A tyrosine on a helix of TatB, a bacterial preprotein translocase subunit, sits in the middle of the site, offering a ring to pack against and a hydroxyl to hydrogen-bond with.

Target sequence: MKFNKNDDGTYELDVTGYVCPHPQLYTLKCMEKLKDGMIMDVLIDNPSSVESVTQACNGKGYEILETTNPKSGVTALKIQK

Starting minibinder, 66 residues: SRNYAAEVLKKYGLTEEEFDAIVRRDQKDWQADMARYGKPSPAVRMAFEEHMKIFAEVTLAVIEAN

Computed backbone of the complex, before any changes:
């Protein structure tokens, strides 16, 4: 698990290798610390965790701006606070 | 290039590898309690909260880095 700041001022959280409920818990912890308007990509490697992170974001009012598949088996959710 | 995560972890006497091992062990223990009891035990919840506090500090240091 790794949290980074990208060169463009956005953030990345890699939760690949983790299973529910941990991807959503780490995602919410990072989003909680971000300032309003900041953007984080979360990288997830299982469909159940994609769904649970999506539902957690909806419940907090965080917008999912984009969903991509940067490589086989990995989903990136671009989340705005 | 500074590694702000490693700097925070060093204050706790941890390397990044040691912290990753703690997080993976705590997930394994959580999943074992879910399978056996349907919920994490108090001890497993406390261990998760401890590493989550460290992760929150790492997160803040990365956010505040400039």
């Amino acid at each position: 698990m790794k949290f980074n700041k990208n060169d463009d001022g956005t953030y990345e959280l890699d939760v690949t290798g983790y299973v529910c409920p941990h991807p959503q818990l780490y995602t919410l912890k990072c989003m909680e610390k971000l300032k309003d308007g900041m953007i984080m990509d979360v990288l997830i490697d299982n469909p159940s965790s994609v769904e649970s992170v999506t539902q957690a974001c909806n419940g907090k009012g965080y917008e999912i701006l984009e969903t991509t598949n940067p490589k086989s088996g990995v989903t990136a959710l671009k989340i705005q606070k | 290039s500074r590694n702000y995560a490693a700097e925070v972890l060093k204050k706790y006497g941890l390397t990044e590898e040691e912290f990753d091992a703690i997080v993976r062990r705590d997930q394994k223990d959580w999943q074992a309690d879910m399978a056996r009891y349907g919920k994490p035990s108090p001890a497993v919840r406390m261990a998760f909260e401890e590493h989550m506090k460290i992760f929150a500090e790492v997160t803040l240091a990365v956010i505040e880095a400039n």

All structures and outcomes here come from computation rather than measurement.

That tyrosine is target Y26. The binder's second helix follows target Y18 to H22, while its third crosses the tyrosine toward target F3, Y11 and L34. Each variant is made from, and compared with, the template: the best design so far. Residues not marked as the target's belong to the binder.

## Variant 1

Q31R+F48L+F55A+L60F comes out far behind in the prediction. F55, midway along the third helix, touches target M1, F3, Y26 and C30, whereas alanine reaches only the tyrosine. L48 loses target L25 and Y26, and R31 drops a hydrogen bond to the backbone of target C20. Lost hydrophobic packing probably contributes.

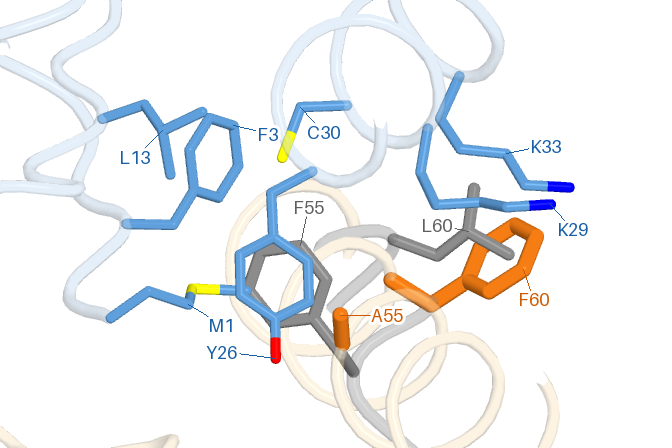
F55A and L60F near target F3, Y26 and K33, with old side chains gray, new ones orange and target residues blue. Only one of the repeated predictions is pictured each time, with dashes for its possible hydrogen bonds; the text counts only contacts that most of the models share.

## Variant 2

With Q27Y+H51I+F55W+V62L, predicted affinity is lower. The larger W55 adds target L13 and K29, but isoleucine cannot reproduce H51's hydrogen bond to target Y26, and L62 leaves target K5. The extra packing apparently fails to compensate.

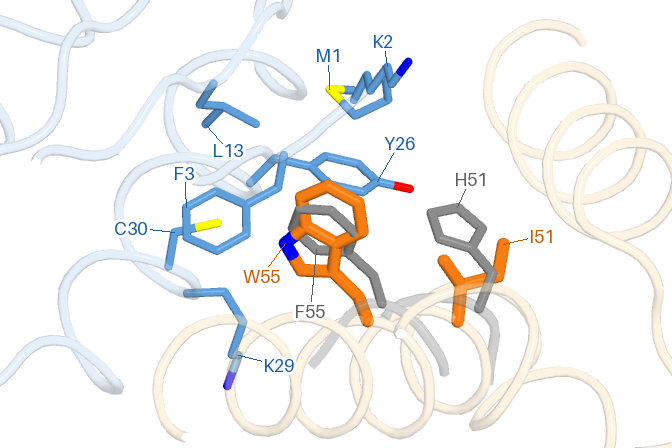
F55W and H51I beside target F3, L13, Y26 and K29.

## Variant 3

Y4P+V23A improves the modelled interface and becomes the template. Position 4, in the first helix, has no stable target contact before or after. In the second helix, A23 keeps target Y18 but gives up target M1 and Y26. These contacts do not explain the gain.

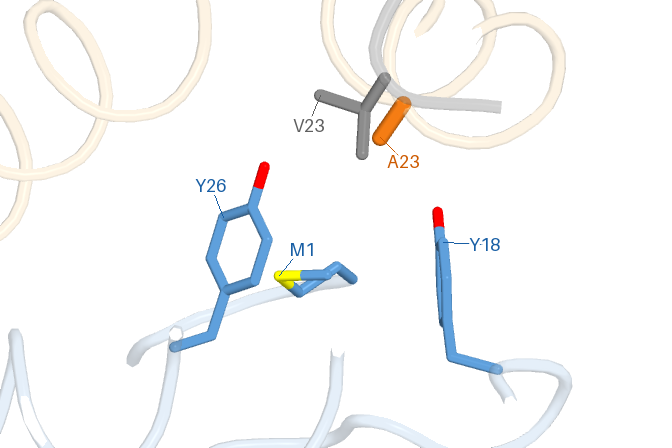
V23A beside target M1, Y18 and Y26.

## Variant 4

For D20P+R24H+T59V+V62M, predicted affinity is much lower. In the template, D20 and R24 both hydrogen-bond to target Y18, and to the backbone of target M1 and G17 respectively. All these bonds vanish, and proline may also strain the helix. Positions 59 and 62 keep their partners, so suspicion falls on the second helix.

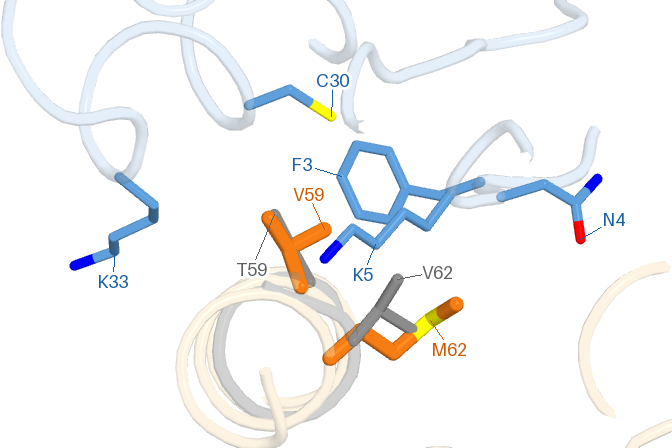
T59V and V62M among target F3, N4, C30 and K33.

## Variant 5

T59V+I63R comes out about level in the prediction, so the template stays. Valine, similar in shape to threonine, keeps target F3, C30 and K33. Near the third helix's end, R63 loses target F3 but gains hydrogen bonds to target K5, Y11 and K33. Repulsion from the similarly positive target K35 may help cancel that gain.

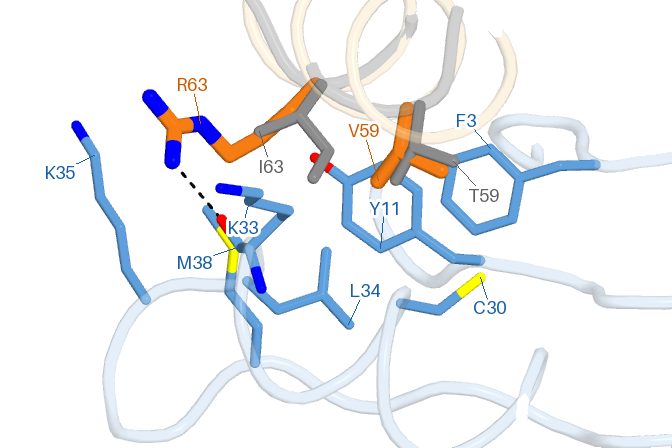
I63R and T59V near target F3, Y11, K33 and K35.

## Variant 6

The modelled interface deteriorates with Q27E+V62L. Q27 hydrogen-bonds to the backbone of target G17 and V19, and glutamate loses both bonds, plausibly because its carboxylate cannot donate a hydrogen as an amide can. L62 also slips off target N4, so the cost may be shared.

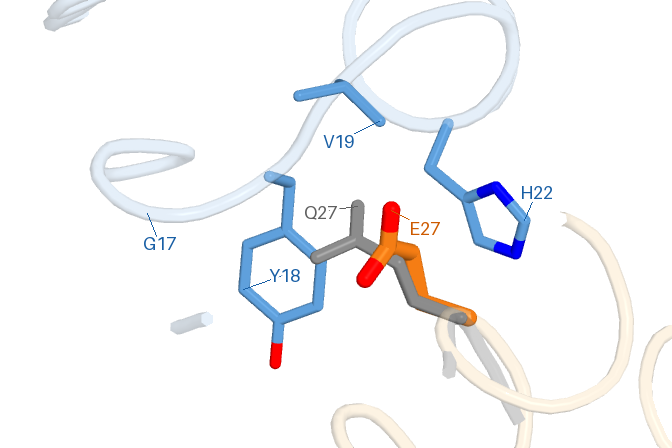
Q27E beside target G17, Y18, V19 and H22.

## Variant 7

D20E+Q27G+Q31S+I63A falls far behind in the prediction. Glycine and serine only graze the target, losing the glutamines' hydrogen bonds to its loop backbone. E20 no longer bonds to target Y18, and A63 retains only target Y11. Both ends of the interface thin out, which probably explains the drop.

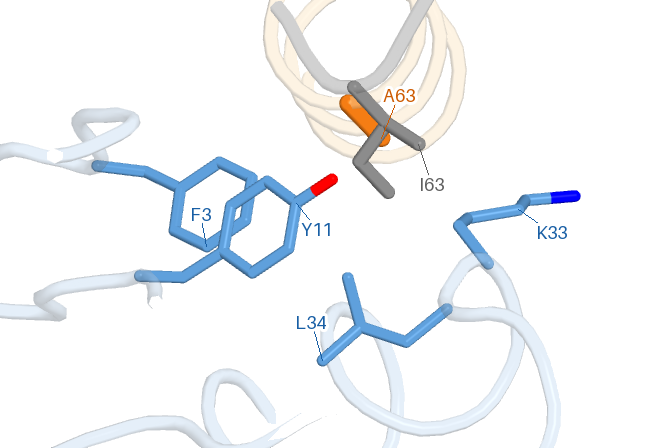
I63A among target F3, Y11, K33 and L34.

## Variant 8

R24I+F48W+F55D+I63V has far lower predicted affinity. The binder cannot be placed reliably, so its new contacts are unknown. One likely problem is aspartate's charge, costly to bury where F55 meets target M1, F3, L13, Y26 and C30.

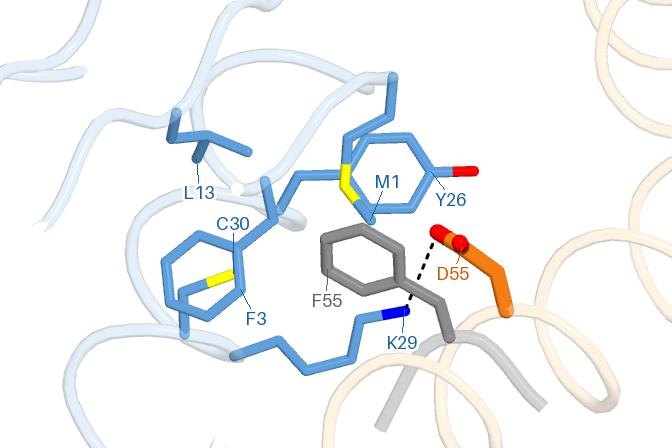
F55D with target M1, F3, L13, Y26 and C30.

## Variant 9

With F48W+I63F, the modelled interface deteriorates sharply. W48 keeps target H22, L25 and Y26, although nearby M52 loses the leucine. F63 holds target Y11 and L34 but loses target F3 and K33. The bulkier side chains may disturb how the third helix sits.

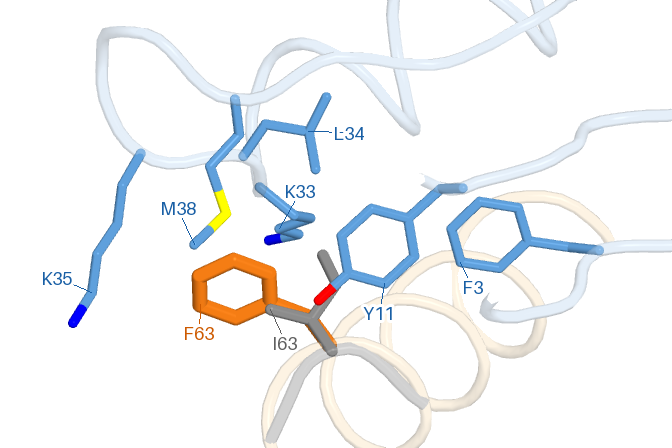
I63F near target F3, Y11, K33 and L34.

## Variant 10

W30F+H51Y+M52K+I63A leaves predicted affinity much lower. Y51 lacks histidine's hydrogen bond to target Y26, K52 loses target L25 and K29, and F30 loses target H22. A63 again sheds most of isoleucine's packing. The losses are too widespread to pin on one replacement.

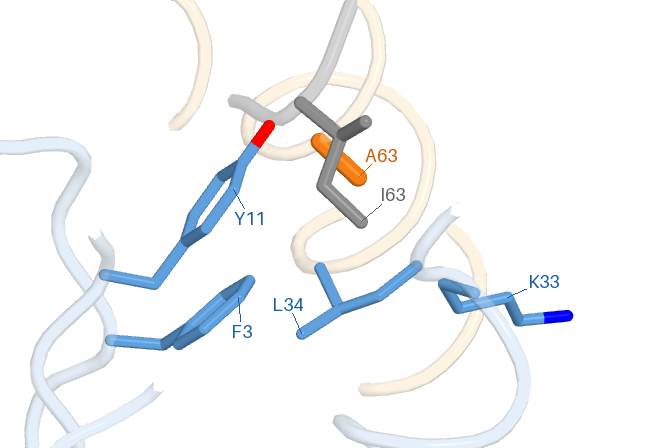
I63A facing target F3, Y11, K33 and L34.

## Variant 11

F55Y+T59V leaves predicted affinity essentially unchanged and is not carried forward. Y55 keeps target M1, Y26 and C30 while losing target F3 and L13. V59 again preserves threonine's contacts, suggesting that its position needs no hydroxyl.

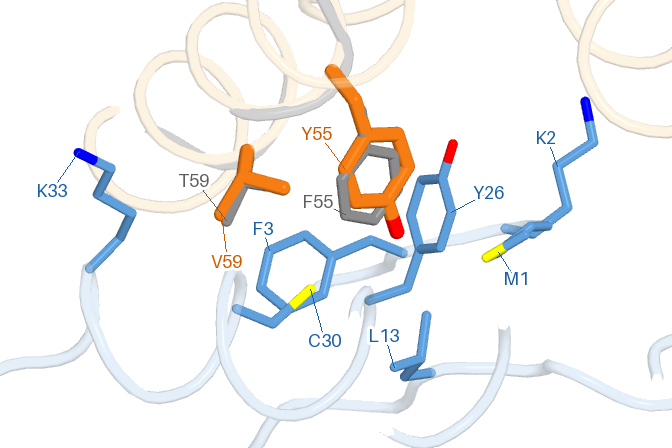
F55Y and T59V beside target M1, F3, Y26, C30 and K33.

## Variant 12

E16K+F55L roughly ties in the prediction, and the template stands. K16 rests against target K2, which glutamate only brushes. L55 covers target M1, Y26 and C30 but not target F3 or L13, and H51 loses its hold on target Y26. A ring at 55 thus seems optional, unless K16 masks a cost.

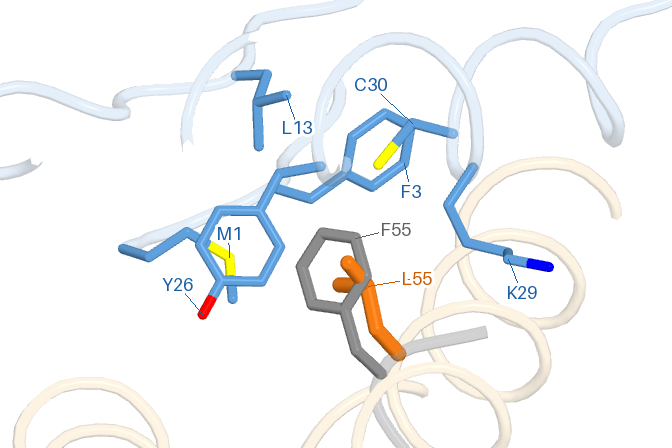
F55L among target M1, F3, L13, Y26 and C30.

## Variant 13

R24F+Q27L lands far behind in the prediction. No trustworthy placement of the binder emerges. The template's R24 and Q27 hydrogen-bond along target G17 to V19, which hydrophobic side chains cannot do, so the second helix may lose its anchorage.

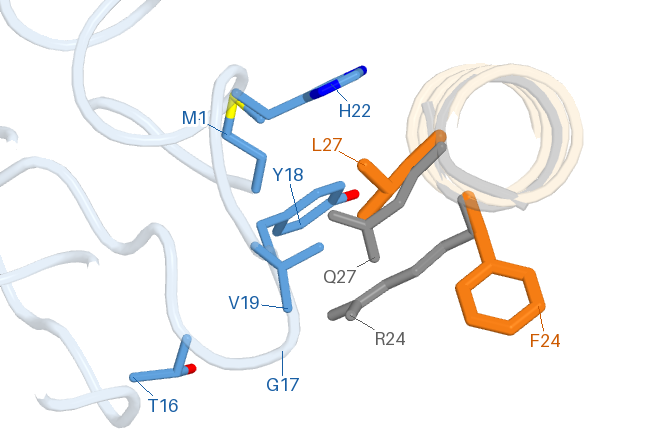
Q27L and R24F, overlaid on the template's pose, near target G17, Y18, V19 and H22.

## Variant 14

For A23G+W30R+A56N+A65L, predicted affinity is lower. W30 lies against target P21 and H22, whereas arginine keeps only the proline. G23 hardly reaches target Y18, and Q31 lets go of target V19 and C20. A new hydrogen bond from N56 to target K33 seems insufficient to offset this.

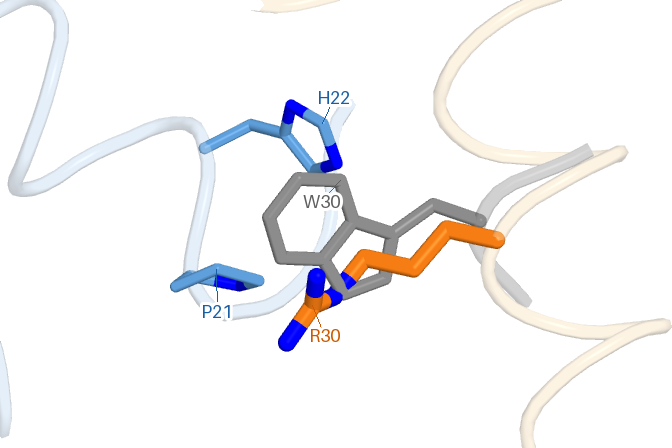
W30R beside target P21 and H22.

## Variant 15

R24M+F48I+F55Y+A56F comes out behind in the prediction. M24 still touches target Y18, but without arginine's hydrogen bonds, and I48 loses target L25 and Y26. Y55 trades target F3 and L13 for target K29, while F56 adds target K33. Since variant 11 tolerates Y55, the other replacements are likelier causes.

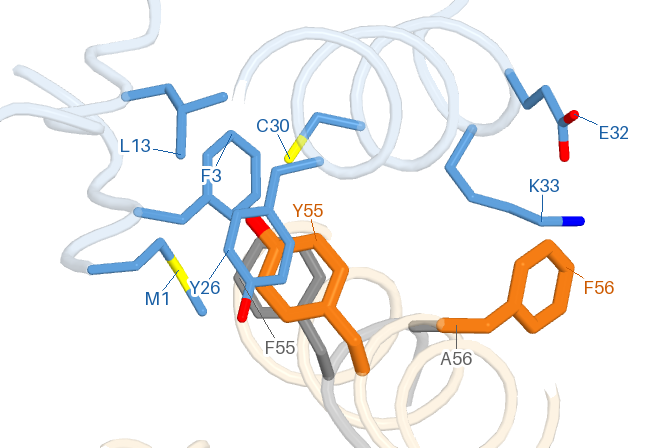
F55Y and A56F near target M1, Y26, C30 and K33.

## Variant 16

With D26N+Q27N+A47R+F48Y, predicted affinity is higher, and this becomes the template. The shorter N27 gives up the hydrogen bond to target G17, keeps that to target V19 and adds one to target H22. Y48 leaves that histidine but retains target L25 and Y26. N26 only skims the target and R47 makes no lasting contact. Nearby, the backbones of D20 and R24 now bond to target Y18, while R24's earlier bonds lapse. This rearranged polar network may explain the gain, though no replacement is tested alone.

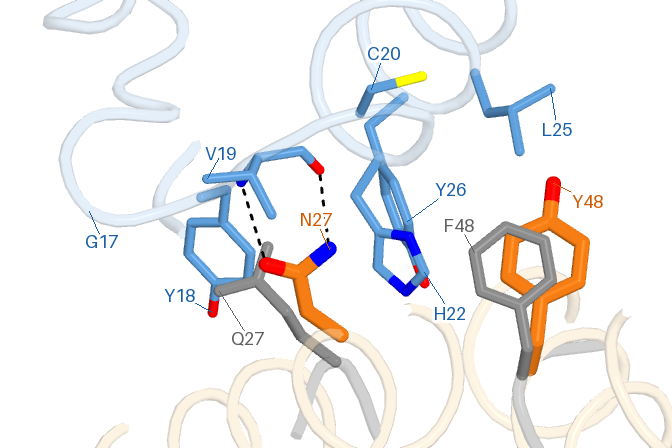
Q27N and F48Y with target Y18, V19, H22, L25 and Y26.

## The resulting design

The best design overall carries Y4P+V23A+D26N+Q27N+A47R+F48Y and comes out far ahead of the start in the prediction.

Final sequence: SRNPAAEVLKKYGLTEEEFDAIARRNNKDWQADMARYGKPSPAVRMRYEEHMKIFAEVTLAVIEAN

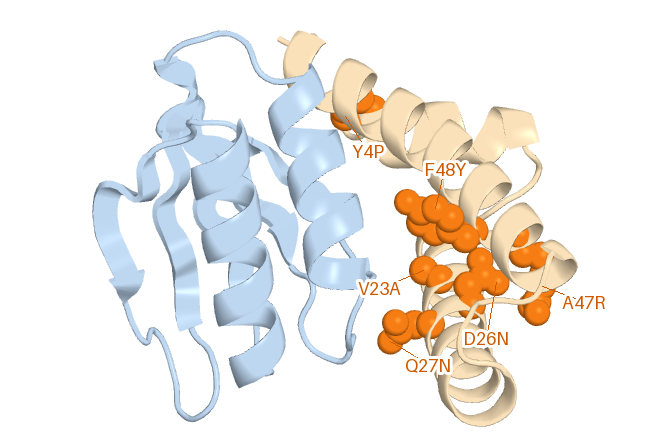
The final complex, target pale blue and binder pale orange, with side chains that differ from the start as orange spheres.

## What this target wants

Along the target's loop, the predictions favor hydrogen-bonding side chains: aspartate at 20, arginine at 24, and neutral amides at 27 and 31. Alanine suffices at 23, and tryptophan at 30 covers target P21 and H22.

Around target Y26 and F3, they favor largely hydrophobic packing: phenylalanine or tyrosine at 48, methionine at 52 beside H51, and phenylalanine at 55, where tyrosine and leucine appear tolerated. Threonine or valine suits 59, and isoleucine suits 63, with arginine an apparently even trade.

The predictions disfavor designs that strip hydrogen bonds from the second helix, put alanine or aspartate at 55, or put alanine or phenylalanine at 63. Because these replacements all come in combinations, each preference remains an inference.